Mutational analysis of a nanobody against a B12 binding domain-containing protein

The target is a B12 binding domain-containing protein, possibly a single domain of it: MLEIAQSNTPYNRQFQALLEEVHSYDRTELMSLLDKALSAWQNDEMLPSQLFSIMNSIDKSVDKVIQTYRNAQPVFICSFSPIITMGALLSKVFLKVRLFDVRLINITSPTDLGLLIKTISSNAPLAVIFSFSLFHFIEMVSAGIKDLLSLKTTYYAGGVAFNLKPEMKHLLPGVVFPLDLFNLVDLLEIQVNE

The starting nanobody, numbered sequentially like the target, is: EVQLQASGGGLVQAGGSLRLSCAASGSSFRILEMAWYRQSPGKERELVAKSYLRLKDYADSVKGRFTISNDAAKNTVDLQMNSLKPEDTAVYYCNAEYIDYRRPSGRAYDVWGQGTQVTVSS

The two are predicted to dock like this:
């Protein structure tokens, strides 16, 4: 019996009603739904399971309404977890509703990092975004940073690991650390318009 | 900063109609929700109608008589008020919840318009 998953807040009832119609929303409506859900989450007015449910619904619906991405080059999101995290899913959906061609890549070993390098070389992505949850993955990427920086792309990083140890950012020279997802979008938009 | 401009108030006889309009202006923002509130002298401000995406929510006292509509492309919300009663007499305020892209937090903010007087005579 999962009693904490039940909520009678005005936002919970409001979002349930919207989700019944989400399949018919256009991209701007999906973006507005996501942004309001994030605001509710940031104000402690939403449970993590509710946000996850909303994000999944938007992710499924947005695939039906996107006809053209704003840039031919994809954006890679690298997650250092075999299970999709809230942060990785949020980043994916946040960029997708803004017309970025997002591809999620899971990296759990140094062999996976070698594959990433080859994948970057062959796909020439607009950007590669690292989402770090664990400190040892920061160290793993740091060990390969020179090889990564030799590739023609822009690297961004974030994740809960840097909230806990901000000093570890110094291990990744040449990597940009956006303030938040809105700042990340601003930076990507600058790249697209260059 | 986002600013709201409300218009359309006035004096009307009971049973009549009025249309209120509210437009949001500013730079680098996106509206999430727009609403109309009203306040009679000596009373607390109360929600009249709210529009969030395709959801429309109304106070019980106005259901069936008032209709909220929005135009997201123009950042406007209108309140069509039909079958007006003397108890609808109040100052009407529009409110918007919005994202401000110029602020790095990305959190939603709200803003209030200037009131517009609606007076319903018997």
């Amino acid at each position: 019996m999962l009693e904490i998953a039940q909520s009678n807040t005005p936002y919970n009832r409001q979002f349930q009603a919207l989700l019944e119609e989400v399949h018919s929303y256009d991209r701007t409506e999906l973006m507005s739904l996501l942004d309001k859900a994030l605001s509710a989450w940031q104000n402690d007015e939403m449970l993590p399971s509710q946000l996850f449910s909303i994000m999944n619904s938007i992710d499924k619906s947005v695939d039906k309404v996107i006809q053209t991405y704003r840039n031919a080059q994809p954006v890679f999101i690298c997650s250092f977890s075999p299970i999709i995290t809230m942060g990785a899913l949020l980043s994916k959906v946040f960029l997708k509703v803004r017309l970025f061609d997002v591809r999620l890549i899971n990296i759990t070993s140094p062999t996976d990092l070698g594959l990433l390098i080859k994948t970057i070389s062959s796909n020439a992505p607009l950007a590669v975004i690292f989402s770090f949850s664990l400190f040892h993955f920061i160290e793993m990427v740091s060990a390969g940073i020179k090889d990564l920086l030799s590739l023609k792309t822009t690297y961004y990083a974030g994740g809960v690991a840097f909230n806990l140890k901000p000093e570890m950012k110094h291990l990744l020279p040449g990597v940009v650390f956006p303030l938040d997802l809105f700042n990340l979008v601003d930076l990507l938009e600058i790249q697209v318009n260059e | 900063e986002v600013q709201l401009q409300a218009s359309g108030g006035g004096l009307v006889q009971a049973g009549g109609s009025l249309r209120l309009s509210c437009a949001a202006s500013g730079s680098s923002f996106r509206i999430l929700e727009m609403a109309w509130y009203r306040q009679s002298p000596g009373k607390e401000r109360e929600l009249v109608a709210k529009s969030y995406l395709r959801l429309k929510d109304y106070a019980d006292s106005v259901k069936g008589r008032f209709t909220i509509s929005n135009d997201a492309a123009k950042n406007t919300v209108d309140l069509q008020m039909n079958s007006l009663k003397p108890e609808d007499t109040a100052v009407y305020y529009c409110n918007a919840e919005y994202i401000d892209y110029r602020r790095p937090s990305g959190r939603a903010y709200d803003v209030w318009g200037q009131g517009t007087q609606v007076t319903v005579s018997s």

Nothing here is measured, and all structures and outcomes are computed predictions.

Trial 1, E33→D + L53→K, is inferior to the starting design by the score. Originally, binder E33 forms a salt bridge with target K36, while binder L53 rests against target L18, E29 and L33. The variant cannot be placed reliably. A shortened acid or a charge among leucines could each be responsible, and the starting design remains the baseline.

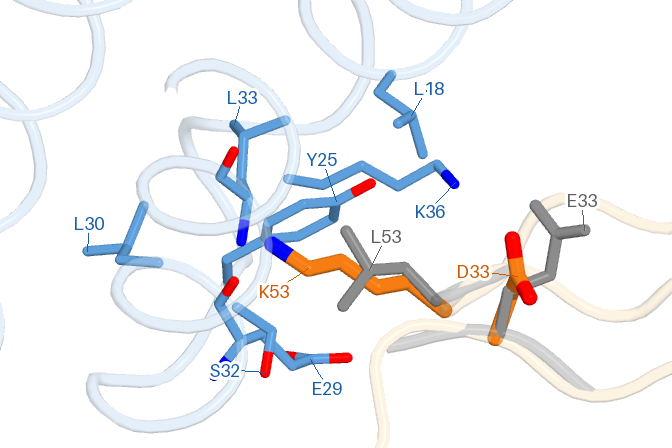
E33→D + L53→K laid onto the earlier pose near target L18, L33 and K36, with old side chains gray, new ones orange and target residues blue. These views use one predicted model apiece and draw its polar contacts as dashes; the text counts only contacts that most of the models share.

Trial 2, G106→F, leaves predicted binding essentially unchanged. The CDR3 glycine only grazes the target, whereas phenylalanine lies against target L38, F94 and F182, and its backbone hydrogen-bonds to S39 and Q42. Why these added contacts bring no benefit is unclear, and the mutation is not kept.

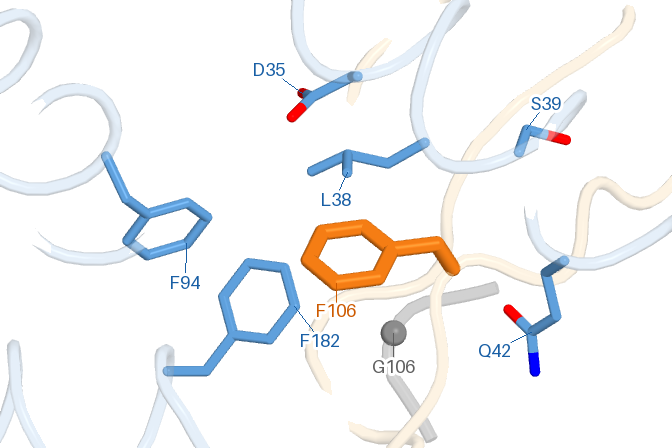
G106→F beside target L38, S39, Q42, F94 and F182.

In trial 3, Y52→F is predicted to boost binding greatly. The CDR2 tyrosine contacts target Q14, F15, L18 and K36; phenylalanine keeps L18 and K36 but exchanges the others for L33. Binder I99 also gains contact with target D35. Since only a hydroxyl is removed, this leucine-lined helical surface probably prefers a wholly nonpolar ring. The variant becomes the baseline.

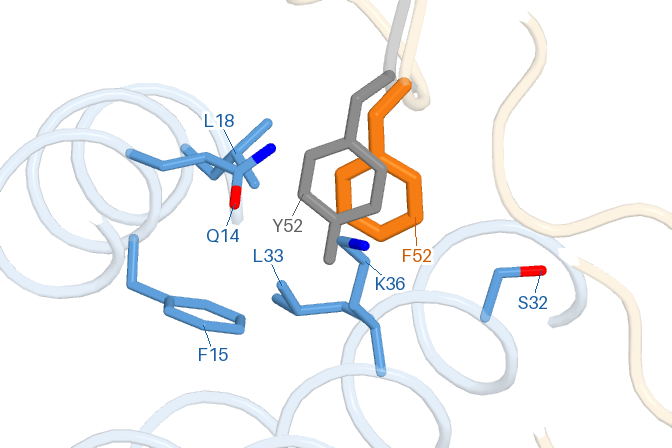
Y52→F among target Q14, F15, L18, L33 and K36.

Trial 4, R54→H + S105→N, is level with the baseline by the score and is set aside. In CDR2, arginine hydrogen-bonds to target S24 and pairs with E29; histidine instead touches target L18 and E21 and hydrogen-bonds to Y25, perhaps an even exchange. Either residue at binder position 105 bonds to target D180 through the backbone.

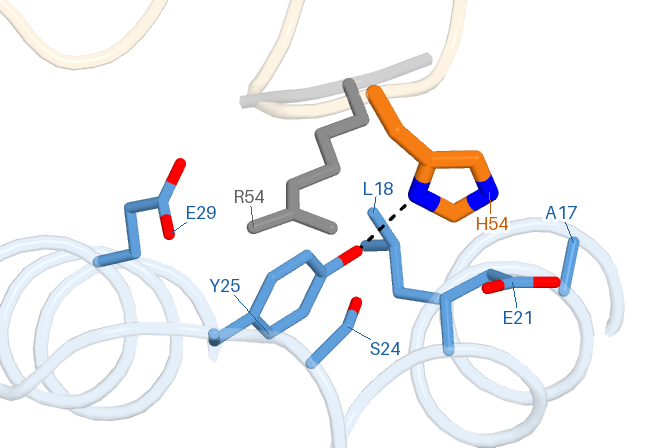
R54→H near target L18, E21, S24, Y25 and E29.

With R30→N + E97→G in trial 5, the modelled interaction gets much weaker. In the baseline, R30 of CDR1 hydrogen-bonds to target S32 and forms a salt bridge with D35, while E97 of CDR3 pairs with target K36. No dependable pose emerges, plausibly because both charge pairs are removed, though their separate costs are unknown.

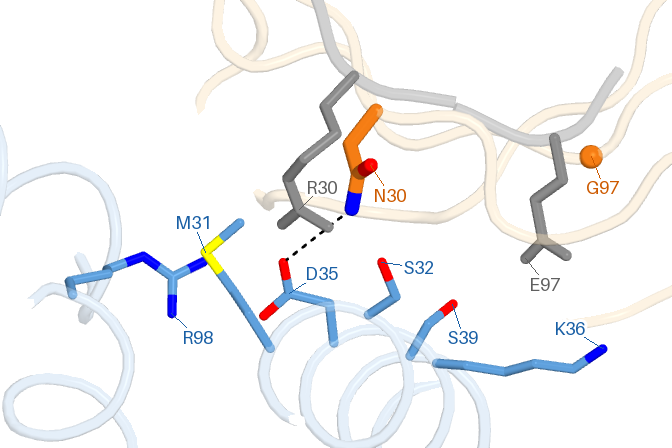
R30→N + E97→G with target S32, D35 and K36.

Trial 6, R30→H + L53→F, is far inferior by the score. Histidine, shorter and mostly neutral, is unlikely to reproduce arginine's salt bridge to target D35. Phenylalanine may also crowd the space that leucine occupies among target L18, Y25, E29 and L33. With the variant's placement uncertain, both explanations are conjecture.

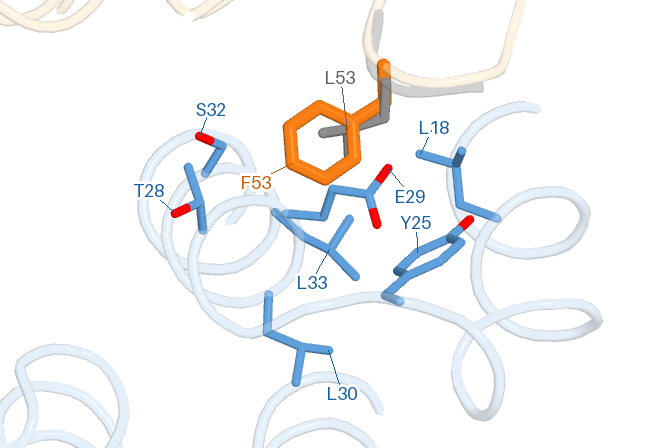
L53→F amid target L18, Y25, E29 and L33.

In trial 7, F52→S is predicted to diminish binding sharply. Serine offers a hydrogen bond to target K36 but gives up the ring's packing against L18, L33 and K36, and binder R30 and L32 lose contacts with target S32. Together with the tyrosine result, this suggests that the site needs hydrophobic bulk, which a small polar group cannot replace.

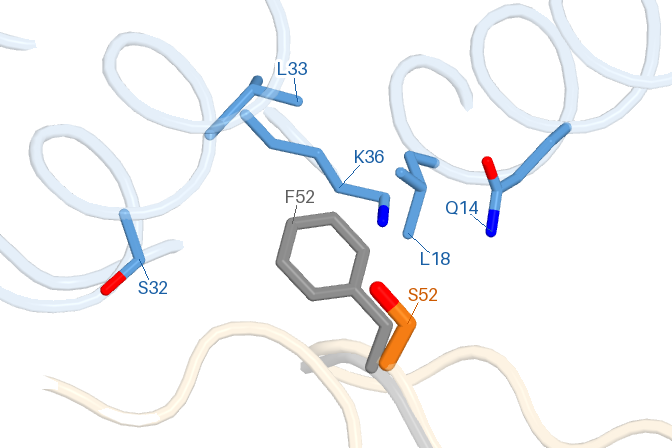
F52→S facing target L18, L33 and K36.

Trial 8 introduces G106→L + R107→G, and the modelled interaction gets stronger. Where glycine merely brushes target Q42, leucine packs against Q42 and F182 and makes a main-chain hydrogen bond with S39. Binder R107 has no persistent partner, whereas its replacement bonds to target S39 through the backbone. Binder P104 also reaches target F182. CDR3 appears better seated, although neither mutation can be credited alone, and both enter the baseline.

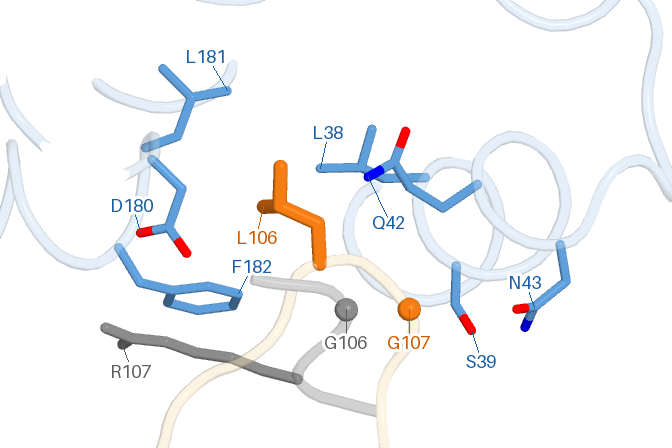
G106→L + R107→G alongside target S39, Q42 and F182.

By the score, L53→Y + I99→L in trial 9 is markedly inferior. Beforehand, binder L53 contacts target L18, E29 and L33, and binder I99 touches target F182; afterwards there is no trustworthy pose. A ring may again be too large at position 53, but altered branching at 99 could also contribute.

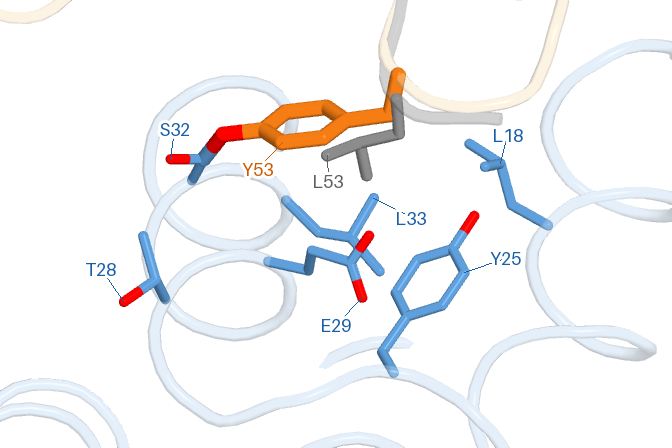
L53→Y near target L18, Y25, E29 and L33.

Trial 10, I99→M + G107→Y, is predicted to diminish binding substantially. Methionine retains the contact with target F182 and adds D35. Tyrosine lies against target Q42 and N43 but lacks glycine's backbone bond to S39. Binder P104 also leaves target F182, and binder E33 loses a hydrogen bond to target Q14, so the new packing may come at the expense of the surrounding fit.

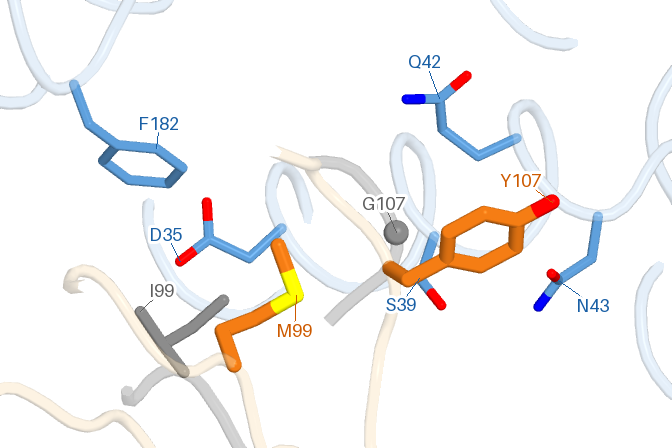
I99→M + G107→Y with target D35, S39, Q42, N43 and F182.

Trial 11, E97→D + G107→R, is superior by the score. Aspartate preserves the salt bridge to target K36 while dropping glutamate's hydrogen bond to S39. The restored arginine gives up glycine's bond to target S39, but now packs against and hydrogen-bonds to both Q42 and N43. Since it has no lasting contact in the starting design, its usefulness may depend on neighbours such as binder L106. The mutations, whose effects are not separated, are carried forward together.

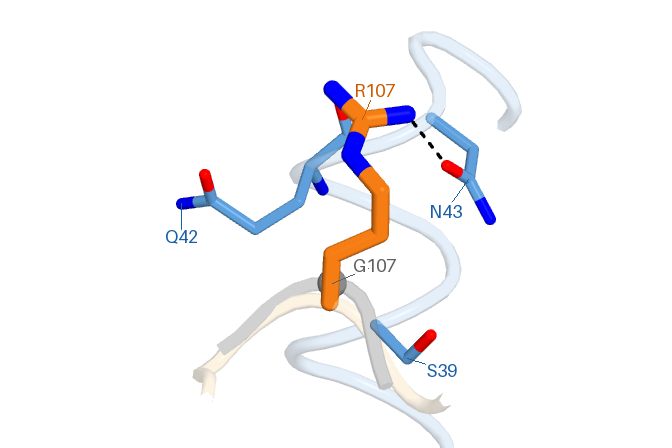
G107→R beside target S39, Q42 and N43.

The modelled interaction gets far weaker with S105→Y + L106→H in trial 12. Like the serine it replaces, tyrosine scarcely reaches the target. Histidine keeps target F182 and gains a backbone bond to D180, but loses leucine's contacts with L38 and Q42, while binder R107 loses its bond to target Q42. A polar ring may suit this largely hydrophobic patch poorly, although the tyrosine could share the blame.

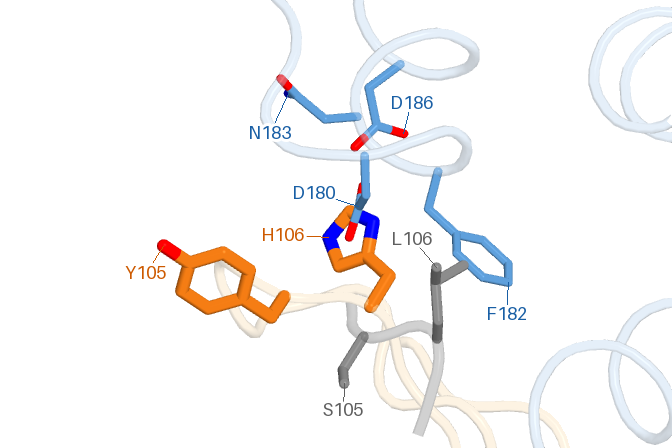
S105→Y + L106→H near target D180 and F182, with the old binder laid onto the new pose.

In trial 13, F52→Y + P104→H is predicted to diminish binding severely. The baseline phenylalanine contacts target L18, S32, L33 and K36, and the proline rests on target F182. The variant has no well-defined position on the target. A penalty for restoring the hydroxyl would agree with trial 3, but the histidine may add its own.

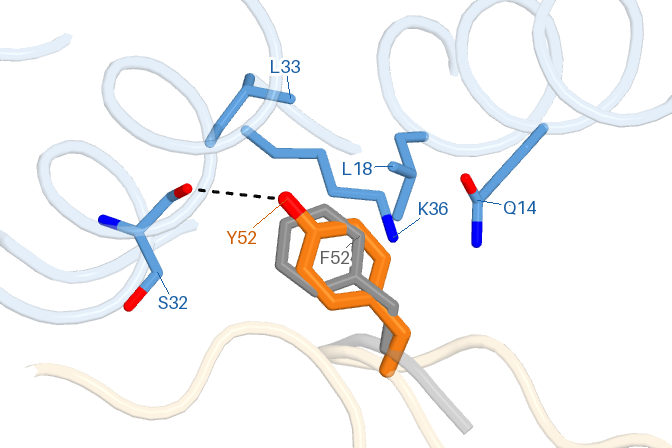
F52→Y among target L18, S32, L33 and K36.

Trial 14, P104→F alone, is far inferior by the score. Despite its size, phenylalanine loses proline's contact with target F182 and only skims D180, N183 and D186. Binder L106 also parts from target Q42. Proline's constrained backbone may hold CDR3 in a shape that fits this surface.

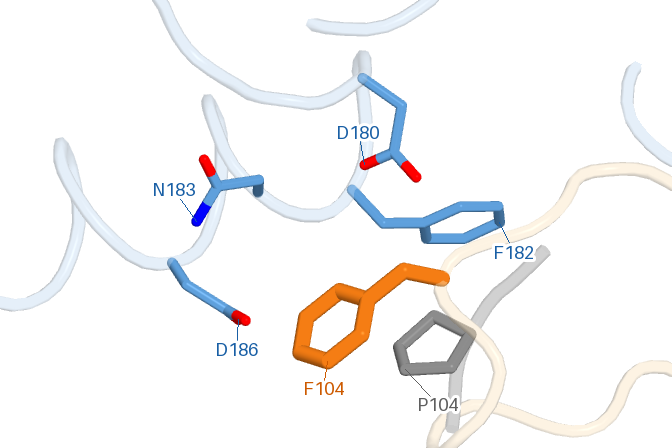
P104→F near target D180, F182, N183 and D186.

With D97→E + A108→P in trial 15, the modelled interaction gets weaker. Either acid forms the salt bridge to target K36. Alanine's backbone hydrogen-bonds to target S39, whereas proline, which has no amide hydrogen, simply rests against it. That lost bond is a plausible cause, although binder L32 and E33 also lose packing against target K36, and the longer acid cannot be excluded.

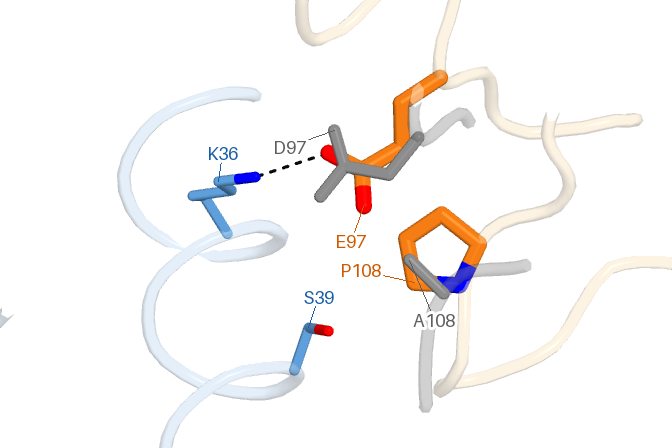
D97→E + A108→P with target K36 and S39.

Trial 16, L106→F, is predicted to diminish binding greatly. The ring retains leucine's contacts with target L38, Q42 and F182, adds F94 and L181, and brings backbone bonds to S39 and Q42. Elsewhere, however, binder L32, L53 and P104 lose contact with target S32, Y25 and F182, respectively. Accommodating the ring may shift the rest of the nanobody, which could also explain why it offers no advantage over glycine in trial 2.

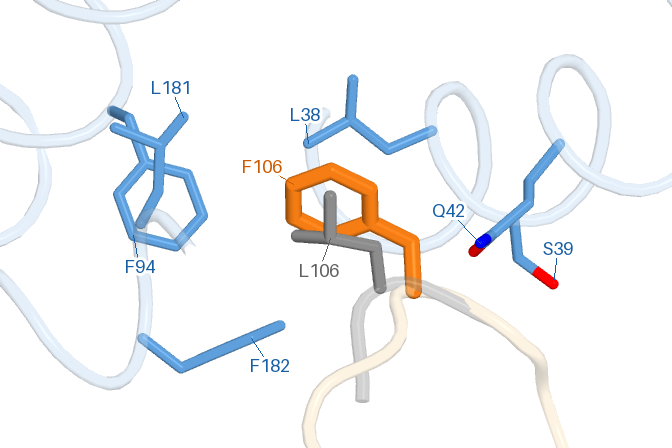
L106→F amid target L38, Q42, F94, L181 and F182.

Trial 17, R30→W + R107→K, is far inferior by the score. Tryptophan cannot replace arginine's salt bridge to target D35, and lysine, though still positive, may not sustain the hydrogen bonds to target Q42 and N43. No reliable pose is available to check either explanation.

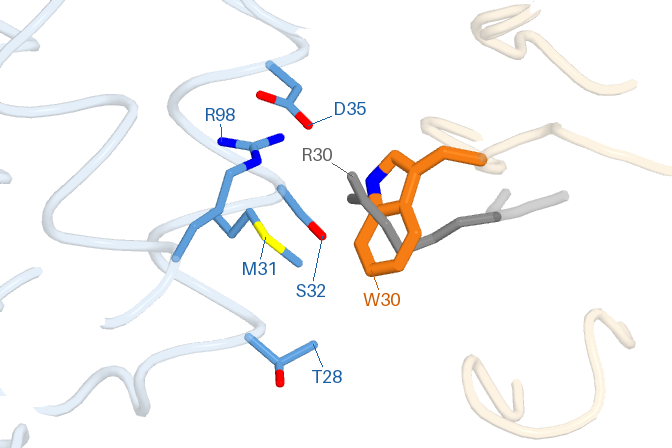
R30→W beside target M31, S32, D35 and R98.

The best design is that of trial 11, which is far superior to the start by the score. With position 107 back to arginine, its net change is Y52→F + E97→D + G106→L.

Its sequence is: EVQLQASGGGLVQAGGSLRLSCAASGSSFRILEMAWYRQSPGKERELVAKSFLRLKDYADSVKGRFTISNDAAKNTVDLQMNSLKPEDTAVYYCNADYIDYRRPSLRAYDVWGQGTQVTVSS

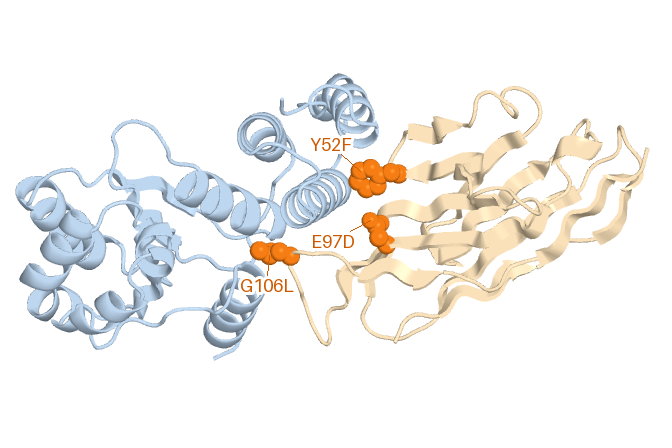
The whole final complex, with the target pale blue, the binder pale orange and side chains that differ from the start as orange spheres.

Against this target, the predictions favor two hydrophobic anchors supported by charge pairs. In CDR2, a nonpolar ring at 52 and leucine at 53 cover target L18 and L33. In CDR3, I99, P104 and L106 gather around target F182, with the leucine extending to L38 and Q42. The preferred polar partners are arginine at binder position 30 for target D35, acids at 33 and 97 for target K36, arginine at 107 for target Q42 and N43, and a backbone at 108 that can bond to target S39. Position 54 appears more tolerant.

The predictions argue against hydroxyl-bearing residues at 52 and phenylalanine at 104 or 106. Less certainly, because the evidence comes from paired mutations, they also discourage replacing binder R30, placing a ring or a charge at 53, and introducing proline at 108. They favor side chains that fit while preserving neighbouring contacts over those that simply touch more of the target.